The target is a bacterial Thoeris anti-defense 2-like domain-containing protein, possibly represented here by a single domain, and the binder is a helical minibinder of 67 residues.

Target sequence: MKEYIGVKLIKAEPMNLIDAEEKLQKKIKPGNEPGYLVVYQDGYMSWSPKEQFKEAYRETDGMTFGFAIEAAKQGFKIARAGWNGKGMFVVLMDALKLPAHSSQEPGAKVNDRTAKYIGEDTPLESQPYFAMWTAQGKWQPGWLASQADMLAEDWRIVS

Starting binder sequence: SKYEEIIAKLSRRYSKLAEKSEDKAQVLRARNYLEILKAMLEEDGSPSDIEFMIEEVEQELDALEGQ

Predicted complex (target, then binder):
Amino acid sequence: MKEYIGVKLIKAEPMNLIDAEEKLQKKIKPGNEPGYLVVYQDGYMSWSPKEQFKEAYRETDGMTFGFAIEAAKQGFKIARAGWNGKGMFVVLMDALKLPAHSSQEPGAKVNDRTAKYIGEDTPLESQPYFAMWTAQGKWQPGWLASQADMLAEDWRIVS
Amino acid sequence: SKYEEIIAKLSRRYSKLAEKSEDKAQVLRARNYLEILKAMLEEDGSPSDIEFMIEEVEQELDALEGQ
């Protein structure tokens, strides 16, 4: 059997087993215990025991770095609470895949500034990259996480 | 300015495409890129950063349209 590790964005509320069974209209297991009603992004509902839920999920305003990276992959802006509300955030930018400047095809293509360096007939292909909106209101492509950032647990999704 | 005109066109295109899309991550990326582009203009960002971000927004909108 292969091992898997997962990260999902969900909504949840505290709910004991018996109340969840009534809401879901199904029997899950005997007894009663604390847990969470879990609502997935497609609307599917399940119930999770409290300790199992806490191992799998964090609130989106107190995430570890790994959870924050997975949120960024889903298109969310991420930030540290410790950045003190300066409007700073990090996003994961999609890989660029642009036809050469010389392309006659409709749509986006390599601009003339970049073509001066890579040539008129050279398409642009980048890797995905992180970028930051800084506290000074500047754009910083190629943001690099510090050790403190990677070990922090105050990551949050921002609007 | 010409950038304000471009951003207005991109915003209208985004609104139309976002209403029809079921790809939540793609819609969110496109929205965020457009918001960053607007913020660059408000902060008197360099023309090269603005023009590069316009291309990023256009690529995201092209991806939404192809869905």
């Amino acid at each position: 059997m292969k091992e898997y590790i997962g990260v999902k964005l969900i909504k949840a509320e505290p709910m004991n087993l018996i109340d969840a069974e009534e809401k879901l209209q199904k029997k899950i297991k005997p007894g009663n215990e604390p847990g969470y009603l879990v609502v997935y992004q497609d609307g599917y509902m399940s119930w999770s025991p409290k300790e199992q839920f806490k191992e799998a999920y964090r609130e989106t305003d107190g995430m570890t770095f790994g959870f924050a990276i997975e949120a960024a992959k889903q298109g969310f802006k991420i930030a540290r609470a410790g950045w003190n509300g300066k409007g700073m955030f990090v996003v994961l930018m999609d890989a660029l895949k642009l036809p050469a400047h010389s392309s006659q095809e409709p749509g986006a293509k390599v601009n003339d500034r970049t073509a001066k360096y890579i040539g008129e007939d050279t398409p642009l292909e980048s890797q995905p990259y992180f970028a930051m909106w800084t506290a000074q209101g500047k754009w910083q492509p190629g943001w690099l996480a510090s050790q403190a950032d990677m070990l922090a647990e105050d990551w949050r999704i921002v609007s | 300015s010409k950038y304000e005109e471009i951003i207005a066109k991109l915003s209208r295109r985004y609104s139309k495409l976002a209403e029809k899309s079921e790809d939540k991550a793609q819609v969110l990326r496109a929205r965020n890129y457009l918001e960053i582009l607007k913020a660059m203009l408000e902060e008197d960002g360099s023309p090269s950063d603005i023009e590069f971000m316009i291309e990023e927004v256009e690529q995201e909108l092209d991806a939404l349209e192809g869905q």

The target site combines strand residues, including Phe89, Met93, Trp133 and Trp139, with a loop running from Asp94 to Leu98. Around them lie the segments Lys73 to Lys77 and Gly107 to Arg113. The binder presents its second and third helices to this surface. All structures and outcomes below are computational predictions, not laboratory measurements. Each trial modifies the best design so far, called the parent.

In the first trial, Glu56 to Lys is predicted to be deleterious. The binder's Glu56, on helix 3, lies against the target's Met93 and Leu96 and hydrogen bonds to Tyr129. The lysine variant cannot be placed reliably on the target. Lysine cannot accept a hydrogen bond from the tyrosine hydroxyl, which may contribute.

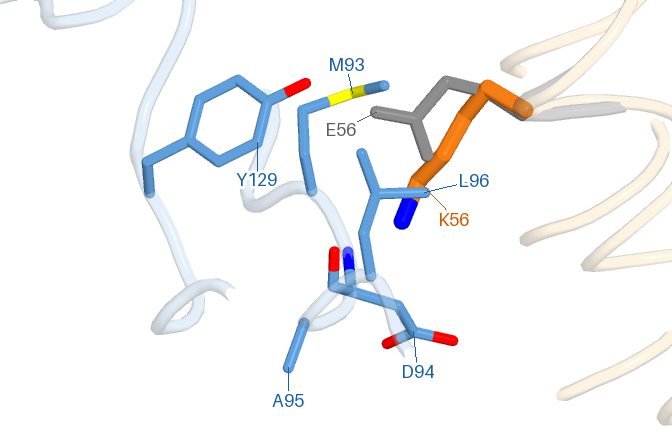
Glu56 to Lys, overlaid on the parent's pose near target Met93, Leu96 and Tyr129, with the old side chain gray, the new one orange and target residues blue. The close-ups each come from a single predicted structure, whose polar contacts are dashed; the description keeps to bonds found in a majority of the models.

Arg29 to Tyr scores far below the parent. The arginine, on helix 2, forms a salt bridge with the target's Asp94. A neutral aromatic ring cannot reproduce that pairing, a plausible reason why the variant's binding mode is uncertain.

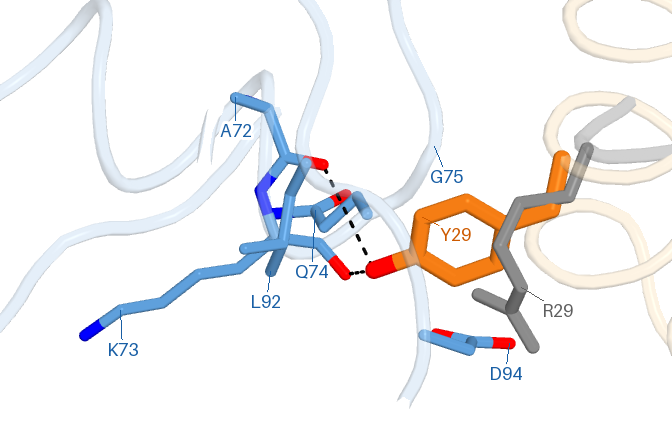
Arg29 to Tyr, with target Lys73, Gly75 and Asp94.

Ser48 to Glu is predicted to be neutral, and the serine stays. Both side chains touch the target's Arg113 from helix 3. Despite its complementary charge, the glutamate forms no salt bridge there.

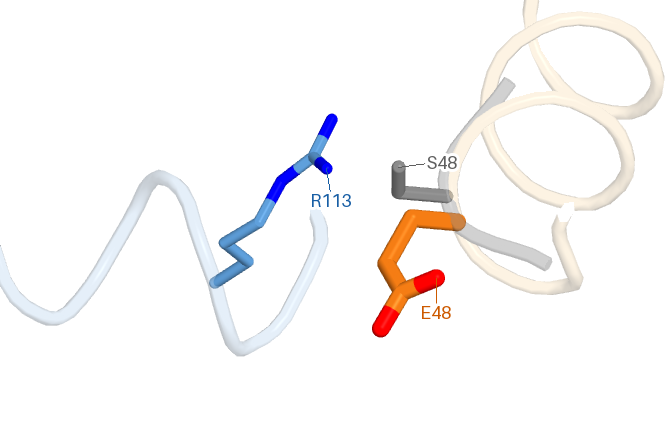
Ser48 to Glu, beside target Arg113.

For Glu60 to Lys, the prediction is strongly deleterious. The binder's Glu60 sits against the target's Asp94, so reversing its charge might be expected to relieve repulsion. Instead the variant has no dependable pose, a result the contacts do not explain.

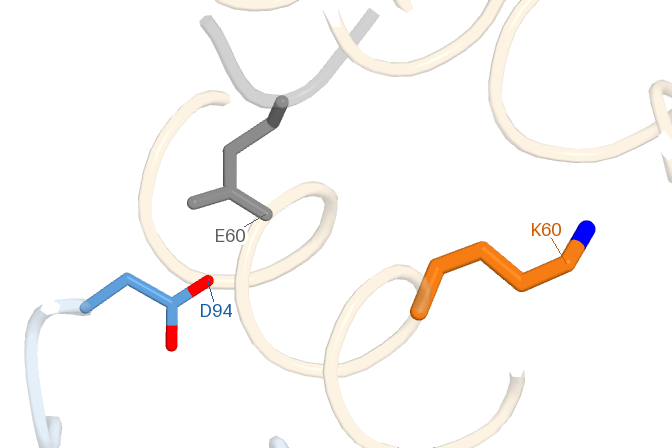
Glu60 to Lys, overlaid on the parent's pose beside target Asp94.

Ala39 to Val also falls far below the parent. The alanine rests against the target's Trp133, whereas the valine variant does not dock convincingly. Valine branches right next to the backbone, which may fit this spot poorly and is generally less favorable in a helix.

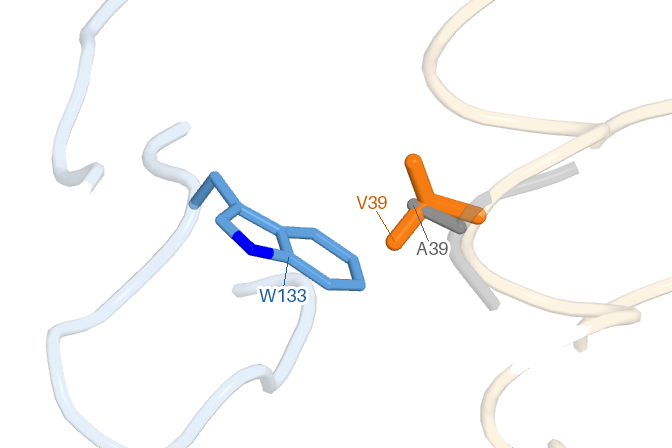
Ala39 to Val, beside target Trp133.

Ala25 to Thr is predicted to be beneficial and is carried forward. Threonine keeps the alanine's contact with the target's Gln74 and adds a hydrogen bond to that residue's backbone, as its small, hydroxyl-bearing side chain allows. At the far end of helix 3, the binder's Asp62 gains a hydrogen bond to the backbone of target Ala108. Either could contribute.

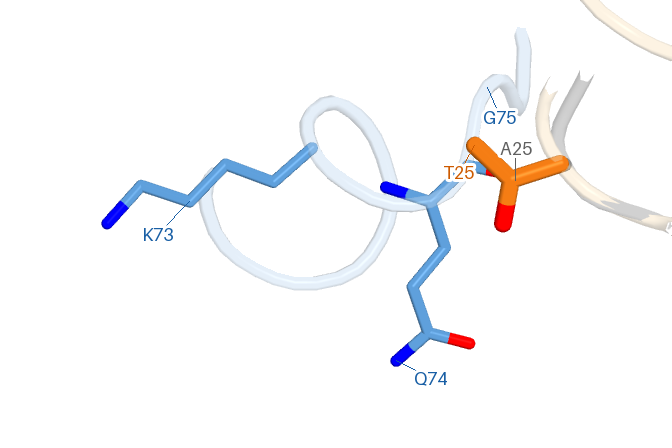
Ala25 to Thr, with target Lys73, Gln74 and Gly75.

The next trial pairs Glu51 to Val with Glu56 to Arg and scores below the parent. Valine gives up the salt bridge from Glu51 to the target's Arg113. Arg56 still touches Met93 and Leu96 but trades the Tyr129 hydrogen bond for one to the Asp94 backbone. The binder's Glu55 also loses its hold on target Leu98 and Asn111. These losses may outweigh the gains, although neither substitution is tested separately.

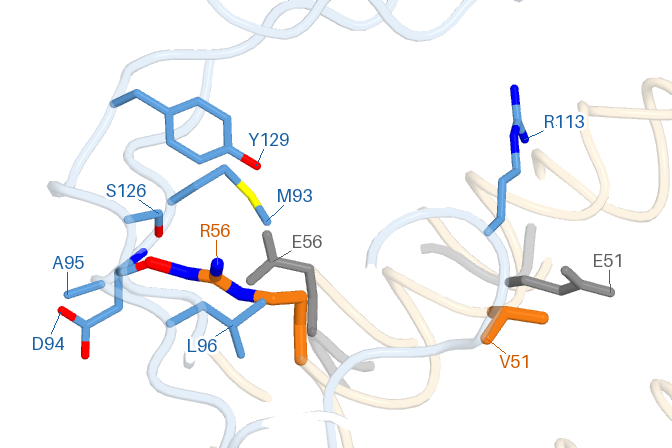
Glu51 to Val and Glu56 to Arg, with target Met93, Asp94, Leu96, Arg113 and Tyr129.

Ala39 to Leu scores above the parent and replaces it. Leucine retains the contact with target Trp133 and extends to Phe89. Nearby, the binder's Asn32 shifts from Lys77 to Val91, while Ile36 loses Trp133 and Glu56 loses Met93. Leucine favors helices and branches farther out than valine, so it probably covers the aromatic patch without crowding the backbone.

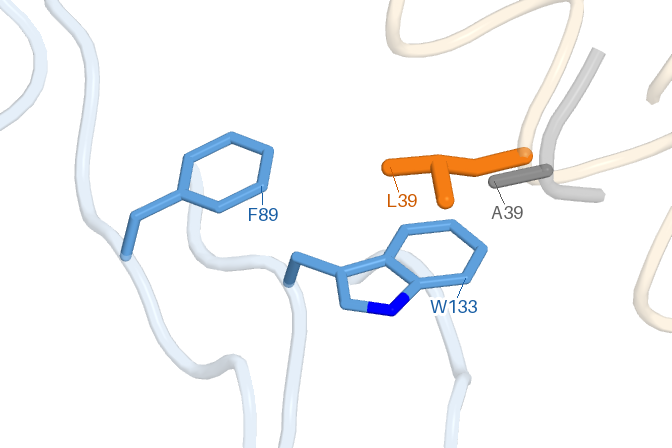
Ala39 to Leu, with target Phe89 and Trp133.

Leu39 to Phe is predicted to be strongly deleterious. The leucine's fit against target Phe89 and Trp133 gives way to an ill-defined complex. The rigid ring may be too large, and the series at this position suggests that shape matters more than hydrophobicity alone.

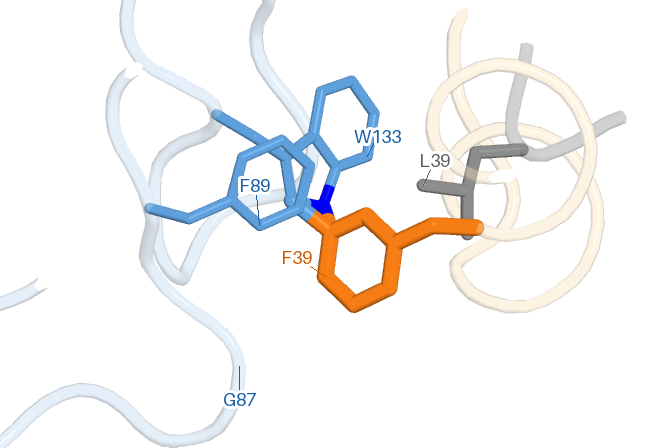
Leu39 to Phe, with target Gly87, Phe89 and Trp133.

With Asn32 to His, the design drops far below the parent. The asparagine, on helix 2, hydrogen bonds to the backbone of target Gly75 and touches Val91. No reliable pose emerges with histidine, whose ring may be too bulky for this close approach to the target's main chain.

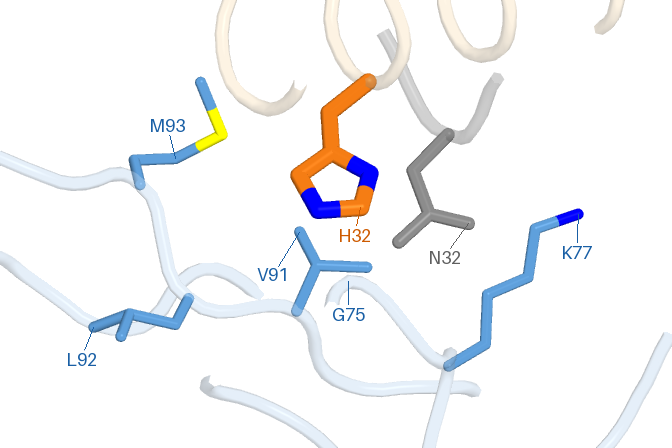
Asn32 to His, with target Gly75, Lys77 and Val91.

Together, Ile36 to Lys, Glu55 to Arg and Glu60 to Gln score far below the parent. Ile36 lies against the target's Phe89 and Trp139, Glu55 only grazes Ala108, and Glu60 adjoins Asp94. The variant's placement is uncertain. Burying a lysine among aromatic residues is a likely cost, but the three effects cannot be separated.

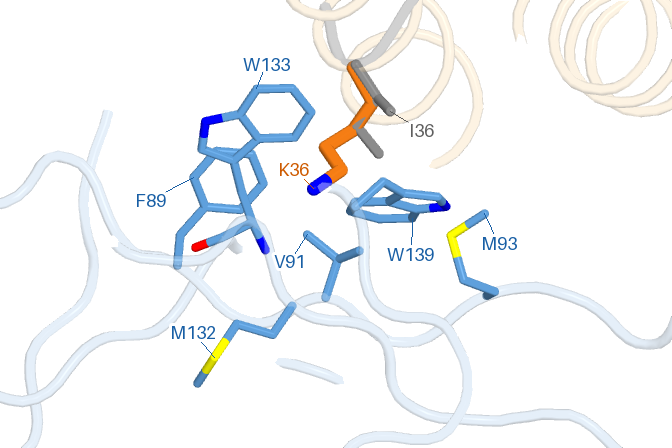
Ile36 to Lys, overlaid on the parent's pose near target Phe89, Val91, Trp133 and Trp139.

Asn32 to Thr with Glu55 to Asp is predicted to be beneficial, and both enter the parent. The compact threonine preserves the Gly75 backbone hydrogen bond and touches Lys77 in place of Val91. Asp55 settles against target Leu96 and Leu98, where the glutamate had only a marginal contact with Ala108. The binder's Tyr33 gains a hydrogen bond to the Leu92 backbone and Ile36 reaches Val91, while Thr25 and Glu56 lose their hydrogen bonds. The shorter side chains may let the helices seat better, but the credit belongs to the pair.

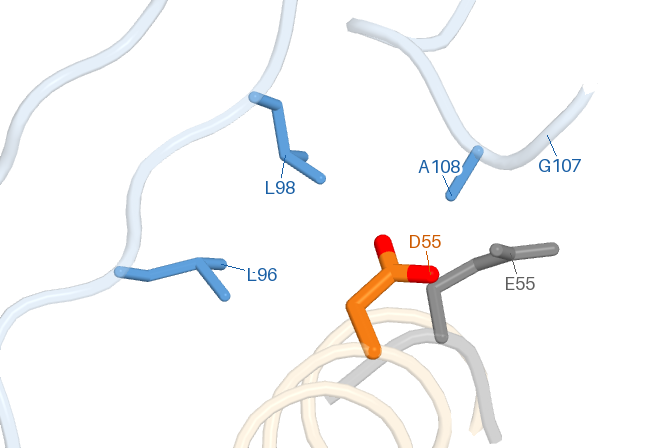
Glu55 to Asp, with target Leu96, Leu98, Gly107 and Ala108.

Thr25 to Arg scores far below the parent. Arginine touches the target's Gln74 just as threonine does, but the binder's Tyr33 loses its side-on contact with Asp94, and Asp49 loses Trp139. These distant changes hint at a shifted pose, though the local contacts do not account for so large a drop.

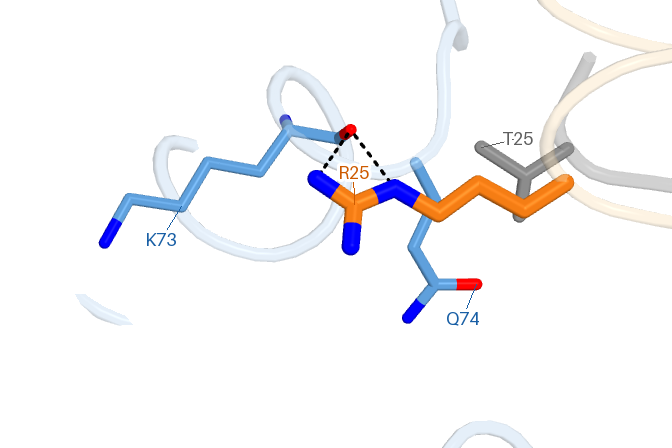
Thr25 to Arg, with target Lys73 and Gln74.

The prediction for Ala63 to Lys is deleterious. Alanine makes no consistent contact, whereas lysine reaches from helix 3 to form a salt bridge with target Asp94, and Glu56 recovers its hydrogen bond to Tyr129. However, Tyr33 loses its bond to the Leu92 backbone and its packing against Asp94, and Asp49 leaves Trp139. The new charge pair apparently does not compensate.

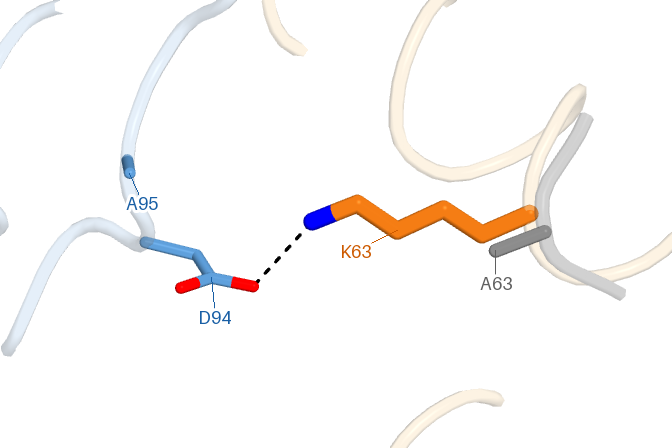
Ala63 to Lys, with target Asp94 and Ala95.

A trial combining Arg29 to Lys, Tyr33 to Leu and Leu39 to Phe is predicted to be strongly deleterious. In the parent, Arg29 hydrogen bonds to the target's Lys73 backbone, and Tyr33 lies against Met93 while bonding to the backbone of Leu92 and Asp94. Leucine has no hydroxyl for those bonds, and the variant lacks a credible pose. Phe39 alone already scored far below its parent, so the cost of the other substitutions is unknown.

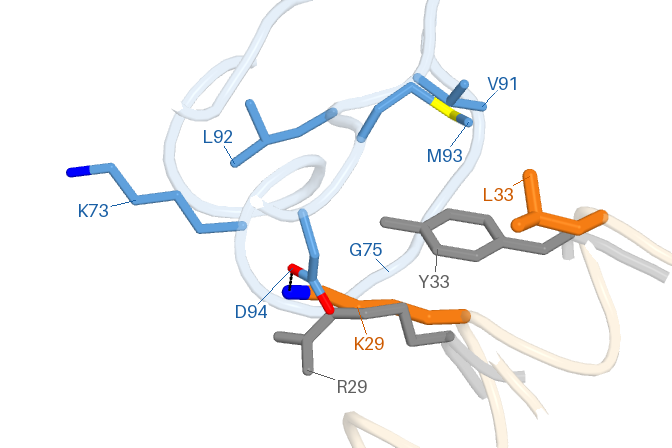
Arg29 to Lys and Tyr33 to Leu, with target Lys73, Leu92, Met93 and Asp94.

Thr25 to Arg, Pro47 to Asp and Glu56 to His together score above the parent and are all retained. Asp47 forms a salt bridge with target Arg113, where proline had no stable contact. His56 keeps Met93 and Leu96 and both touches and hydrogen bonds to Tyr129, a dual role suited to a polar ring. The binder's Phe52 reaches Leu124, and Asp55 exchanges its Leu96 contact for hydrogen bonds to Asn111. Arg25 still touches Gln74. Since it was strongly deleterious alone, the other two substitutions probably offset it or alter its context.

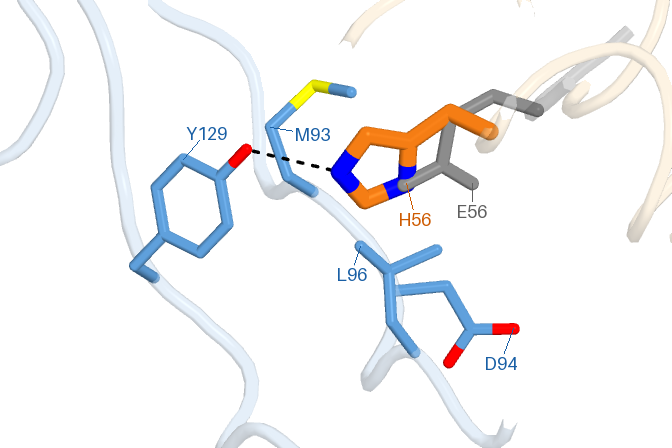
Glu56 to His, with target Met93, Asp94, Leu96 and Tyr129.

Glu43 to His leaves the prediction essentially unchanged and is not adopted. Histidine keeps the contact with target Trp133 and adds Gly137, while the binder's Tyr33 loses its packing against Asp94. This position on helix 2 appears to tolerate either side chain.

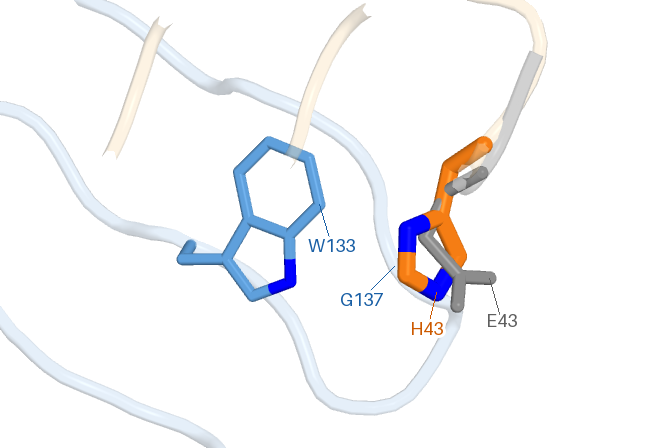
Glu43 to His, with target Trp133 and Gly137.

The best design overall carries Arg25, Thr32, Leu39, Asp47, Asp55 and His56. It scores far above the starting design, and its interface is modelled with confidence.

Final binder sequence: SKYEEIIAKLSRRYSKLAEKSEDKRQVLRARTYLEILKLMLEEDGSDSDIEFMIDHVEQELDALEGQ

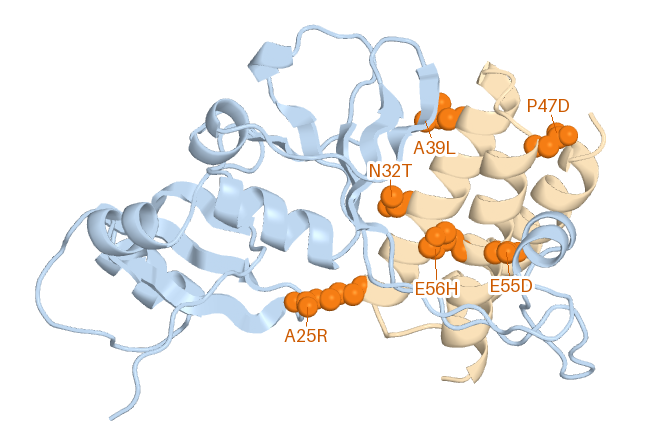
The final complex, with the target pale blue, the binder pale orange and side chains that differ from the start as orange spheres.

The predictions favor a binder whose hydrophobic residues, Ile36, Leu39, Met40 and Met53, cover the target's Phe89, Met93, Trp133 and Trp139, with Phe52 against Leu96 and Leu124. Position 39 is selective, preferring leucine to alanine and disfavoring valine and phenylalanine. Along helix 2, the favored design has Arg29 paired with target Asp94, a small polar residue at 32 bonded to the Gly75 backbone, and Tyr33 bonded to the backbone around Met93. On helix 3, it places acidic residues at 47 and 51 facing Arg113, aspartate at 55 beside Asn111, and histidine at 56 against Tyr129, although these preferences rest on combined substitutions.

The predictions argue against aromatic rings at 29 and 32, and against lysine at 56, 60 or 63, even where the target's Asp94 seems to invite a positive charge. Arginine at 25 is supported only alongside Asp47 and His56. Positions 43 and 48 tolerate the polar replacements tried, with no predicted gain.